Side-chain replacements at the interface between an antibody Fv and a bacterial cupin domain protein

The starting design was an antibody Fv modelled against a bacterial cupin domain protein, with its VH loops lying across several strands of the target and its VL loops meeting the loops alongside. Residues are numbered sequentially along each chain, not by an antibody scheme.

Target: MSAAYLHIADLCREAQPPENGILSRTIYQDDRIKAVLFGFAAGQELSEHTASTPATLQFLSGEATLLLGEDEKPAGPGTFVQMGAGLKHAIHAKTPTVMLLLLHKDKA

Starting design: VH: EVQLVESGGGLVQPGGSLKLSCAASGFNFEFSSMNWVRQAPGKGLEWVARIRAEFLGGDTYYADSVKDRFTISRDDSKNTAYLQMNNLKTEDTAVYYCARLGYDRFNRSAYWGQGTLVTVSS VL: QTVVTQEPSLTVSPGGTVTLTCGSSTGAITTSNSVNWVQQKPGQAPRGLIGSTKILVSGTPARFSGSLLGGKAALTLSGVQPEDEAEYYCLLSLISYSVFGGGTKLTVL

Modelled complex:
Amino acid sequence: MSAAYLHIADLCREAQPPENGILSRTIYQDDRIKAVLFGFAAGQELSEHTASTPATLQFLSGEATLLLGEDEKPAGPGTFVQMGAGLKHAIHAKTPTVMLLLLHKDKA
Amino acid sequence: EVQLVESGGGLVQPGGSLKLSCAASGFNFEFSSMNWVRQAPGKGLEWVARIRAEFLGGDTYYADSVKDRFTISRDDSKNTAYLQMNNLKTEDTAVYYCARLGYDRFNRSAYWGQGTLVTVSS
Amino acid sequence: QTVVTQEPSLTVSPGGTVTLTCGSSTGAITTSNSVNWVQQKPGQAPRGLIGSTKILVSGTPARFSGSLLGGKAALTLSGVQPEDEAEYYCLLSLISYSVFGGGTKLTVL
Repeated sequence: MSAAYLHIADLCREAQPPENGILSRTIYQDDRIKAVLFGFAAGQELSEHTASTPATLQFLSGEATLLLGEDEKPAGPGTFVQMGAGLKHAIHAKTPTVMLLLLHKDKA
Repeated sequence: EVQLVESGGGLVQPGGSLKLSCAASGFNFEFSSMNWVRQAPGKGLEWVARIRAEFLGGDTYYADSVKDRFTISRDDSKNTAYLQMNNLKTEDTAVYYCARLGYDRFNRSAYWGQGTLVTVSS
Repeated sequence: QTVVTQEPSLTVSPGGTVTLTCGSSTGAITTSNSVNWVQQKPGQAPRGLIGSTKILVSGTPARFSGSLLGGKAALTLSGVQPEDEAEYYCLLSLISYSVFGGGTKLTVL
């Protein structure tokens, strides 16, 4: 390992939403966690899916709608979600949106 | 316009191998989980395999009937899913469909290909 | 090993109402599960009708609806049309695998 830490001063600058589509970037990964940063153009979505691991969603900018199981929740800057493995979820960006995803690998 | 186009089917003898392709367009393939489903002549639908999107870890899952013989994979740069089928048996004879089955009240699109026929016969 | 059970066949008159069910051998189907309903007519590829248990796929006629009833997933057709004569499959999706039911042949007389 080349350094004792990873420092990114501003996550929103690292995955600015494109004009169309979705930008994704894995910003950190080890045996215990995978961190993926998303930039959504307005109207883009991650349709209903499940993850095999627990996951954290952290919204950093923009406005989106979350589907968490059967529940619909708004999301914007500062919205935090912790979810268990197997929960159905979806994310639908209303405006250009930046979101951090952490997948928690179950090795501990 | 969304399209899923399967290819690579054909006639093969028992013990043989084939690789199926599913070319996708018109949706965010790299962020979708993809499935293979088959239908033997005169029979019902059977789910065969799923591959999750890479951002979810890219996990693969198989029906017990094909486990250890079939491998699902994806190439997001080509918007294509694959099914490598090894040690084929006559009971693997079927039309093979690829499908995108994850949708919700905002994205209500479900997509099936037209299928590719695999015949395993001596 | 999960088995998904559907009625083998059902008959309904044009204009009638029919409910198809989808049950799991491992317990009640709940909102934490995802059930897809798929229509297939003879000689054709399958067509998705309902996803996520109750969400109509784009292009699905409004006479179709999906629900949970008594621990089973249900597909209800209200005002059945002759063109609804088809085979209907439910697909139960779990974390690590999915299972089709055996299919229900719907006859419209």

All structures and outcomes described here were computed, and are plausible predictions that have not been checked by measurement.

VH Phe31 in CDR-H1 and VH Phe55 in CDR-H2 shared a hydrophobic patch around target Phe38 and Leu46. CDR-H3 covered a second patch at target Leu67 and His92 and formed hydrogen bonds to target Ser47 and Glu48. VL made mostly polar contacts, with target Glu48, Glu70 and Lys88. Each variant was built from and compared with the best design so far, termed the incumbent.

Following replacement of VL serine 52 by arginine, predicted affinity fell sharply relative to the starting design. The serine, in CDR-L2, had formed a hydrogen bond to target Glu48, whereas the arginine variant could not be placed reliably on the target. A long cation may have been unfavorable near target Lys88, but there were no dependable contacts to support that explanation.

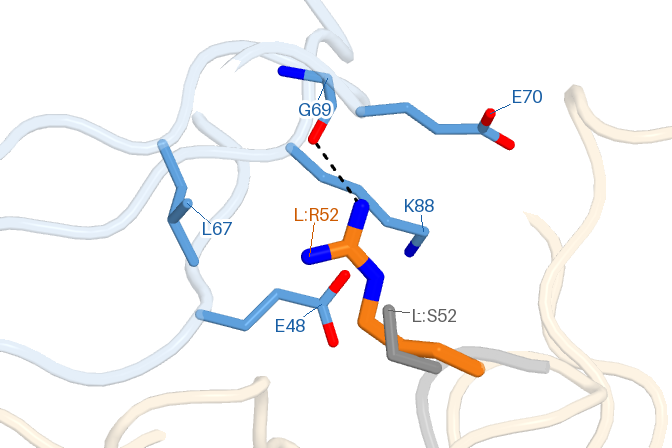
VL serine 52 (gray) to arginine (orange), with target Glu48, Leu67, Glu70 and Lys88 in blue. Throughout, dashed lines are the polar contacts of just the one model drawn; the text counts only contacts that most of the models share.

Modelling VH glutamate 54 to aspartate suggested essentially unchanged binding. Both acids at this CDR-H2 position engaged target Lys34 through a backbone hydrogen bond and a salt bridge, so the shorter side chain apparently had sufficient reach. A new hydrogen bond from VH Glu30 to target Ser24 brought no evident benefit, and glutamate was retained.

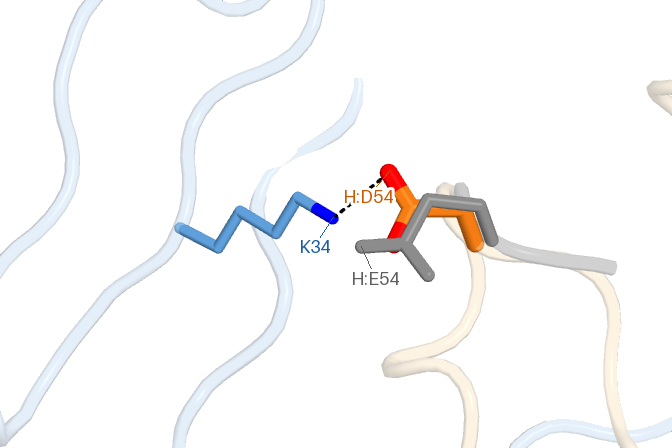
VH glutamate 54 to aspartate, beside target Lys34.

The variant with VH phenylalanine 55 changed to tryptophan was predicted to be a weaker binder than the incumbent and was set aside. Phenylalanine had nestled among target Phe38, Leu46, His49 and Leu101. No trustworthy arrangement emerged with tryptophan, so it can only be inferred that the larger ring system fitted this hydrophobic site poorly.

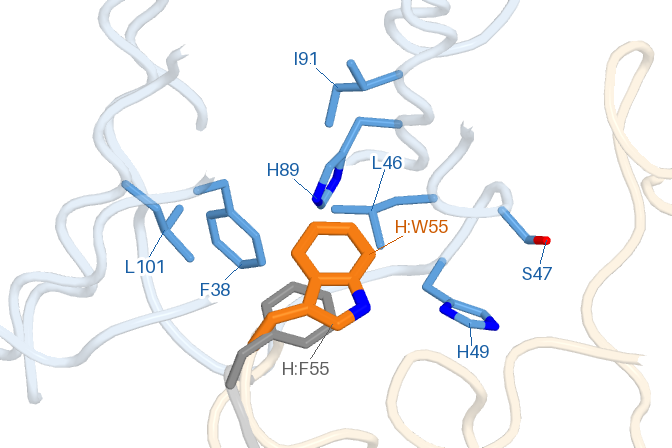
VH phenylalanine 55 to tryptophan, with target Phe38, Leu46, His49 and Leu101.

When VH glycine 57 was changed to aspartate, predicted binding improved, and the variant became the incumbent. Glycine, in CDR-H2, had only grazed target Leu103. Aspartate formed a hydrogen bond to target Gln29 and salt bridges to target Lys34 and Lys105. In addition, VH Leu56 settled against target Leu103, and VH Phe106 against target Ala90 and Ile91. The gain plausibly came from extending a compatible side chain into a region that glycine had left largely unused.

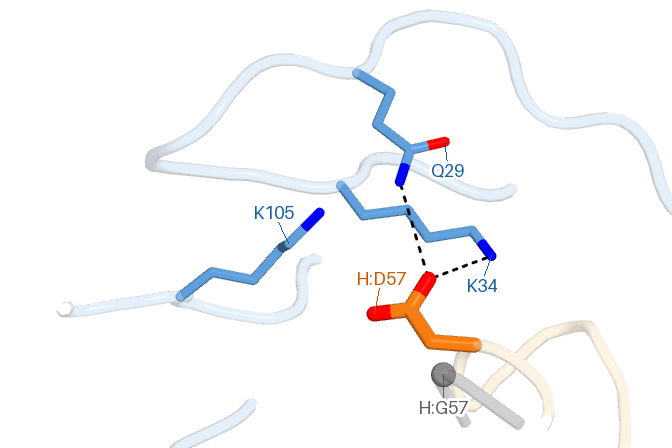
VH glycine 57 to aspartate, with target Gln29, Lys34 and Lys105.

With this new incumbent as reference, computed affinity was maintained after changing VH glutamate 54 to glutamine. Once VH Asp57 was paired with target Lys34, the glutamate had kept only its backbone hydrogen bond to that lysine. Glutamine preserved the bond, suggesting that charge was dispensable here. The replacement was not carried forward.

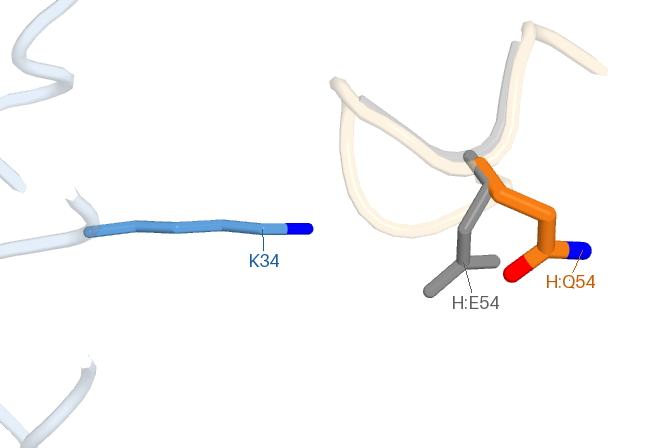
VH glutamate 54 to glutamine, beside target Lys34.

Evaluation of VH phenylalanine 106 to methionine pointed to similar predicted binding. The CDR-H3 ring had rested against target Thr65, Leu67, Ala90, Ile91 and His92, of which methionine kept only Thr65 and His92. A hydrogen bond from VH Asp104 to target His92 and contact between VL Ile95 and target Ser52 appeared and may have compensated. Phenylalanine stayed.

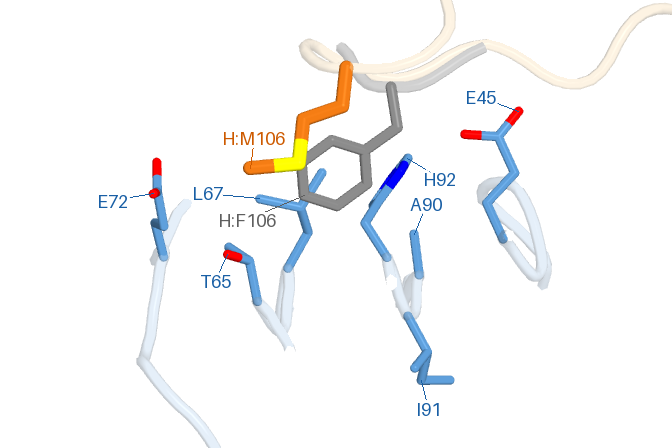
VH phenylalanine 106 to methionine, with target Thr65, Leu67, Ala90, Ile91 and His92.

Changing VH asparagine 28 to aspartate produced a weaker predicted binder, which was not kept. The CDR-H1 asparagine had formed a hydrogen bond to target Gln44, whereas aspartate made only marginal contact there, and VH Leu56 lost its contact with target Leu103. The two side chains are nearly the same size, so the likely cause was loss of the amide donor or addition of negative charge near target Glu45.

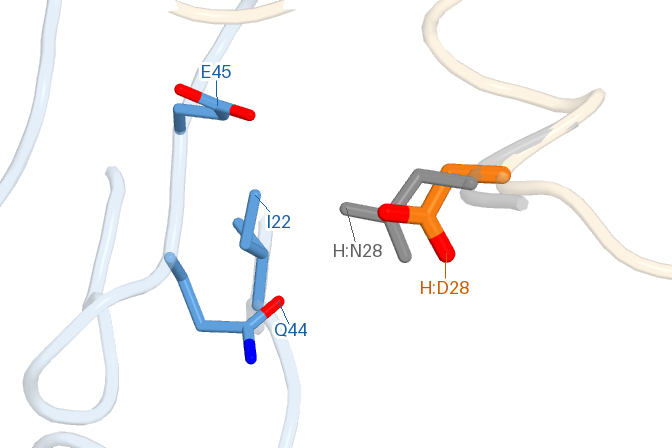
VH asparagine 28 to aspartate, with target Ile22, Gln44 and Glu45.

When VH asparagine 28 was changed to glutamine, modelled binding was left essentially unchanged, and the incumbent stood. Glutamine preserved the hydrogen bond to target Gln44 and also lay against target Ile22. Together with the aspartate result, this suggested that a neutral amide mattered more than its exact length.

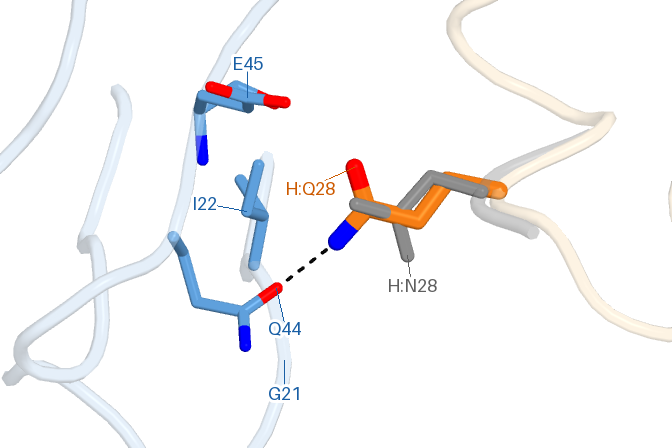
VH asparagine 28 to glutamine, with target Gly21, Ile22, Gln44 and Glu45.

Expected affinity held steady following the change of VH asparagine 107 to aspartate, which was not adopted. This CDR-H3 position kept its hydrogen bond to target Ser47, although the new carboxylate lay close to the like charge of target Glu45. VH Phe106 shifted its contacts from target Ala90 and Ile91 to Glu45, and VL Ile95 reached target Ser52. Any repulsion was apparently small or offset.

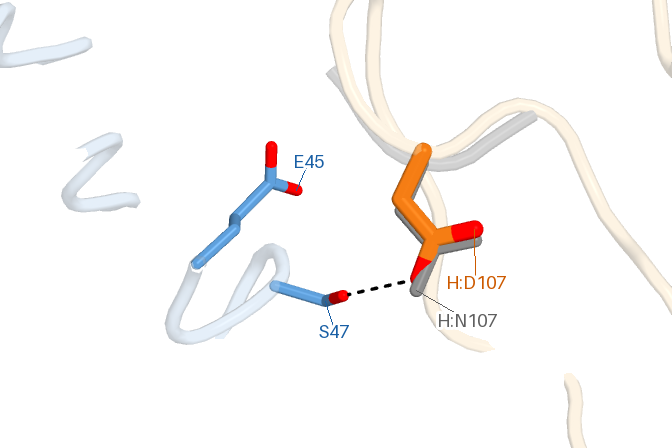
VH asparagine 107 to aspartate, with target Glu45 and Ser47.

Modelling VH aspartate 57 to methionine indicated no appreciable change in binding, and aspartate remained. Methionine exchanged the hydrogen bond to target Gln29 and the salt bridges to target Lys34 and Lys105 for nonpolar contact with target Leu103 and Lys105. The earlier improvement over glycine therefore need not have depended on charge, since the site seemed to accept either ionic or hydrophobic engagement.

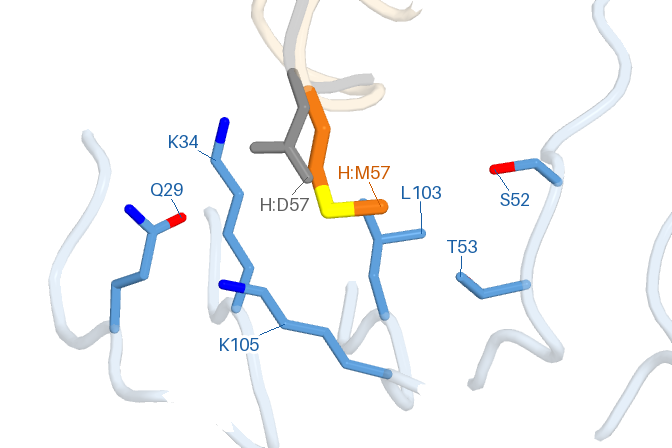
VH aspartate 57 to methionine, with target Gln29, Lys34, Leu103 and Lys105.

The variant with VL serine 52 changed to tyrosine was predicted to be neither stronger nor weaker than the incumbent, so serine was kept. Tyrosine gave up the hydrogen bond to target Glu48 and lay against target His49, Leu67 and Lys88. VH Asp104 lost its bond to the target Glu48 backbone but met target Ala90, while VH Phe106 met target Glu45. Tolerance of this large ring argued that bulk alone did not explain the arginine result.

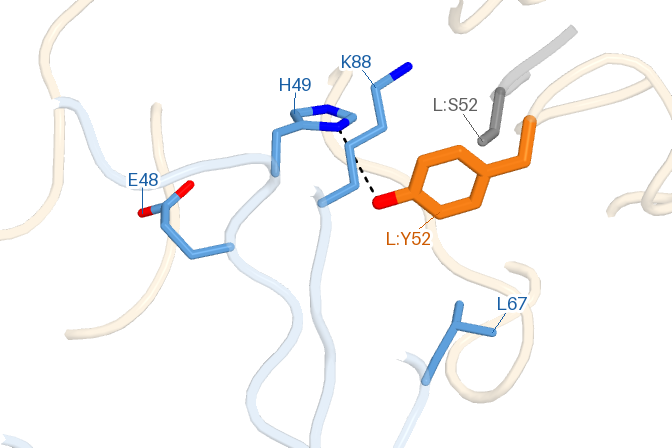
VL serine 52 to tyrosine, with target Glu48, His49, Leu67 and Lys88.

When VH aspartate 104 was changed to asparagine, computed binding improved, and this variant became the incumbent. The CDR-H3 aspartate had contacted target Ser47, Glu48 and Leu67 and bonded to the Glu48 backbone, but its charge lay close to target Glu45. Asparagine kept contact with Glu48 and Leu67 without that hydrogen bond, and VH Arg52 gained contact with target Ala51. Relief of repulsion on this acidic surface probably outweighed the lost bond.

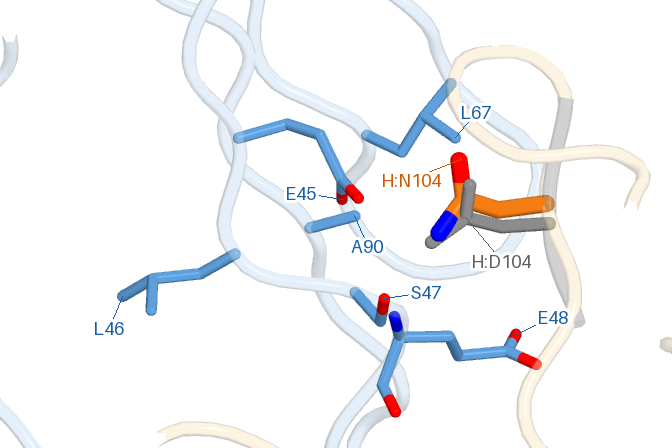
VH aspartate 104 to asparagine, with target Glu45, Ser47, Glu48 and Leu67.

Relative to that incumbent, predicted affinity decreased after changing VH phenylalanine 31 to valine, and the replacement was dropped. Phenylalanine had spanned target Ile22, Ser24, Phe38 and Leu46, with a backbone hydrogen bond to target His49. Valine reached only Ile22 and Leu46, and seemed too short to cover the patch. VH Asn28 gained contact with target Ile22, but VH Arg52 parted from target Ala51, as did VL Ile95 from target Gly86.

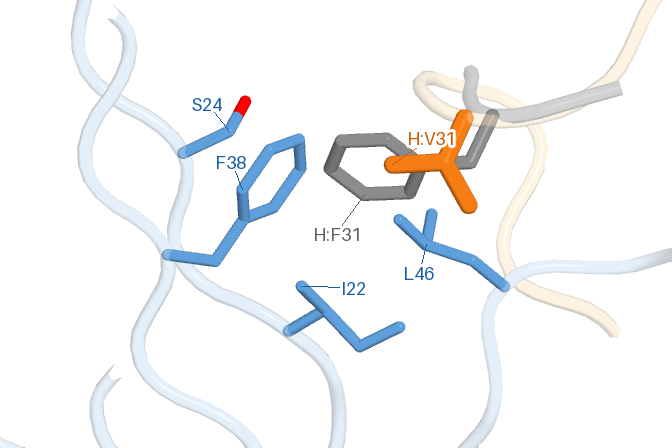
VH phenylalanine 31 to valine, with target Ile22, Ser24, Phe38 and Leu46.

Modelling VH arginine 52 to glutamine suggested better binding, and the replacement was carried forward. Glutamine, in CDR-H2, kept the hydrogen bond to the target Thr50 backbone while losing contact with target Ala51. Across the interface, VL Ser32 and VL Ser52 gained backbone hydrogen bonds to target Lys88, and VL Ser34 bonded to target Glu48. Meanwhile VH Asn104 withdrew from target Glu48, and VH Phe106 from target Ala90 and Ile91. The smaller, neutral side chain may have allowed the Fv to settle with VL better engaged.

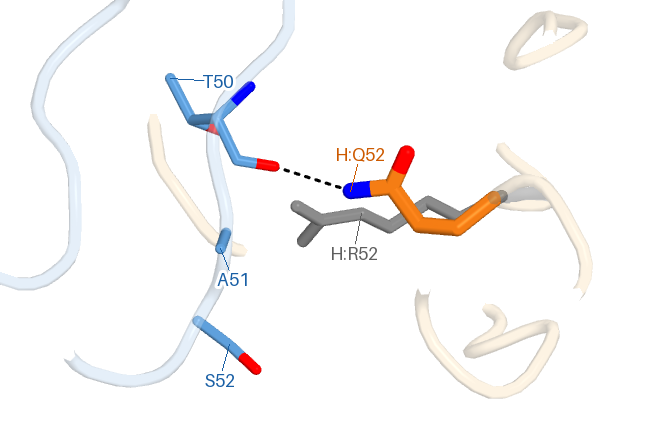
VH arginine 52 to glutamine, with target Thr50, Ala51 and Ser52.

Built from this incumbent, the variant with VL asparagine 33 changed to glutamine was a comparable predicted binder and was not retained. Both CDR-L1 residues bonded to target Lys88 through their backbone, which probably explained the indifference to side-chain length. An added contact between VH Asn107 and target Glu45 made no evident difference.

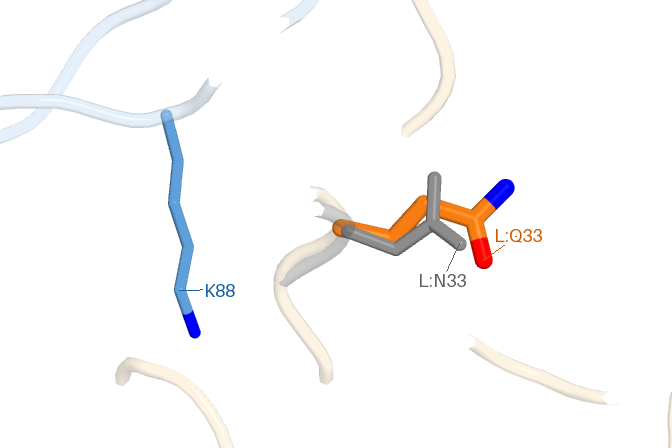
VL asparagine 33 to glutamine, beside target Lys88.

When VH phenylalanine 106 was changed to leucine, predicted binding was greatly weakened, and phenylalanine was retained. The local contacts did not explain this, because leucine still met target Thr65, Leu67 and His92 and added Ala90 and Ile91. VH Glu54 also regained its salt bridge to target Lys34, and VH Asn107 touched target Glu45. However, VL Ser32 and VL Ser52 lost their backbone bonds to target Lys88, and VL Lys54 no longer rested against target Glu70. Since methionine had been tolerated in an earlier incumbent, the branched shape of leucine may have disturbed the seating of VL.

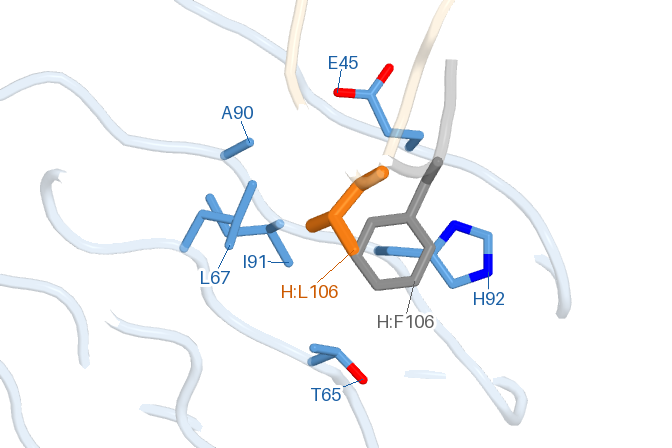
VH phenylalanine 106 to leucine, with target Thr65, Leu67, Ala90, Ile91 and His92.

The best design overall carried three VH replacements: glycine 57 to aspartate, aspartate 104 to asparagine and arginine 52 to glutamine. It was predicted to bind far better than the starting design, and its interface was modelled with confidence.

Final design: VH: EVQLVESGGGLVQPGGSLKLSCAASGFNFEFSSMNWVRQAPGKGLEWVARIQAEFLDGDTYYADSVKDRFTISRDDSKNTAYLQMNNLKTEDTAVYYCARLGYNRFNRSAYWGQGTLVTVSS VL: QTVVTQEPSLTVSPGGTVTLTCGSSTGAITTSNSVNWVQQKPGQAPRGLIGSTKILVSGTPARFSGSLLGGKAALTLSGVQPEDEAEYYCLLSLISYSVFGGGTKLTVL

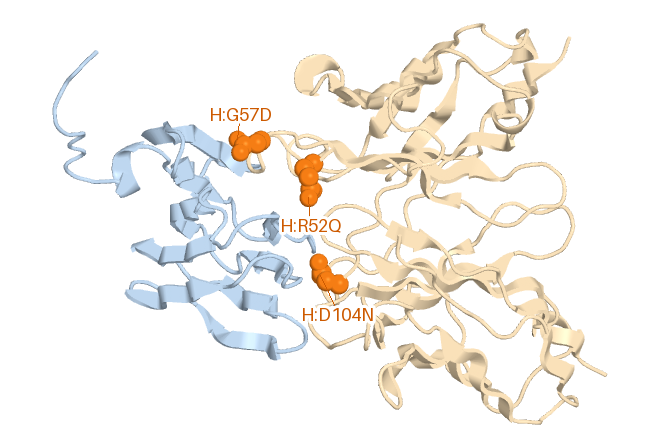
The final complex, with the target in pale blue, the binder in pale orange and the side chains that differ from the start as orange spheres.

Taken together, the predictions favored phenylalanine at VH 31 and VH 55 over the patch at target Phe38 and Leu46, and phenylalanine, or possibly methionine, at VH 106 against target Thr65 and His92. Around these anchors they favored neutral amides: at VH 28 facing target Gln44, at VH 52 facing the target Thr50 backbone, and at VH 104 near target Glu45. VH 57 benefited from a side chain, acidic or hydrophobic, that reached toward target Lys105, while VL contributed polar contacts with target Glu48, Glu70 and Lys88. Conservative replacements were tolerated at VH 54, VH 107 and VL 33. The predictions argued against valine at VH 31, tryptophan at VH 55 and aspartate at VH 28 or VH 104, and most strongly against leucine at VH 106 and arginine at VL 52.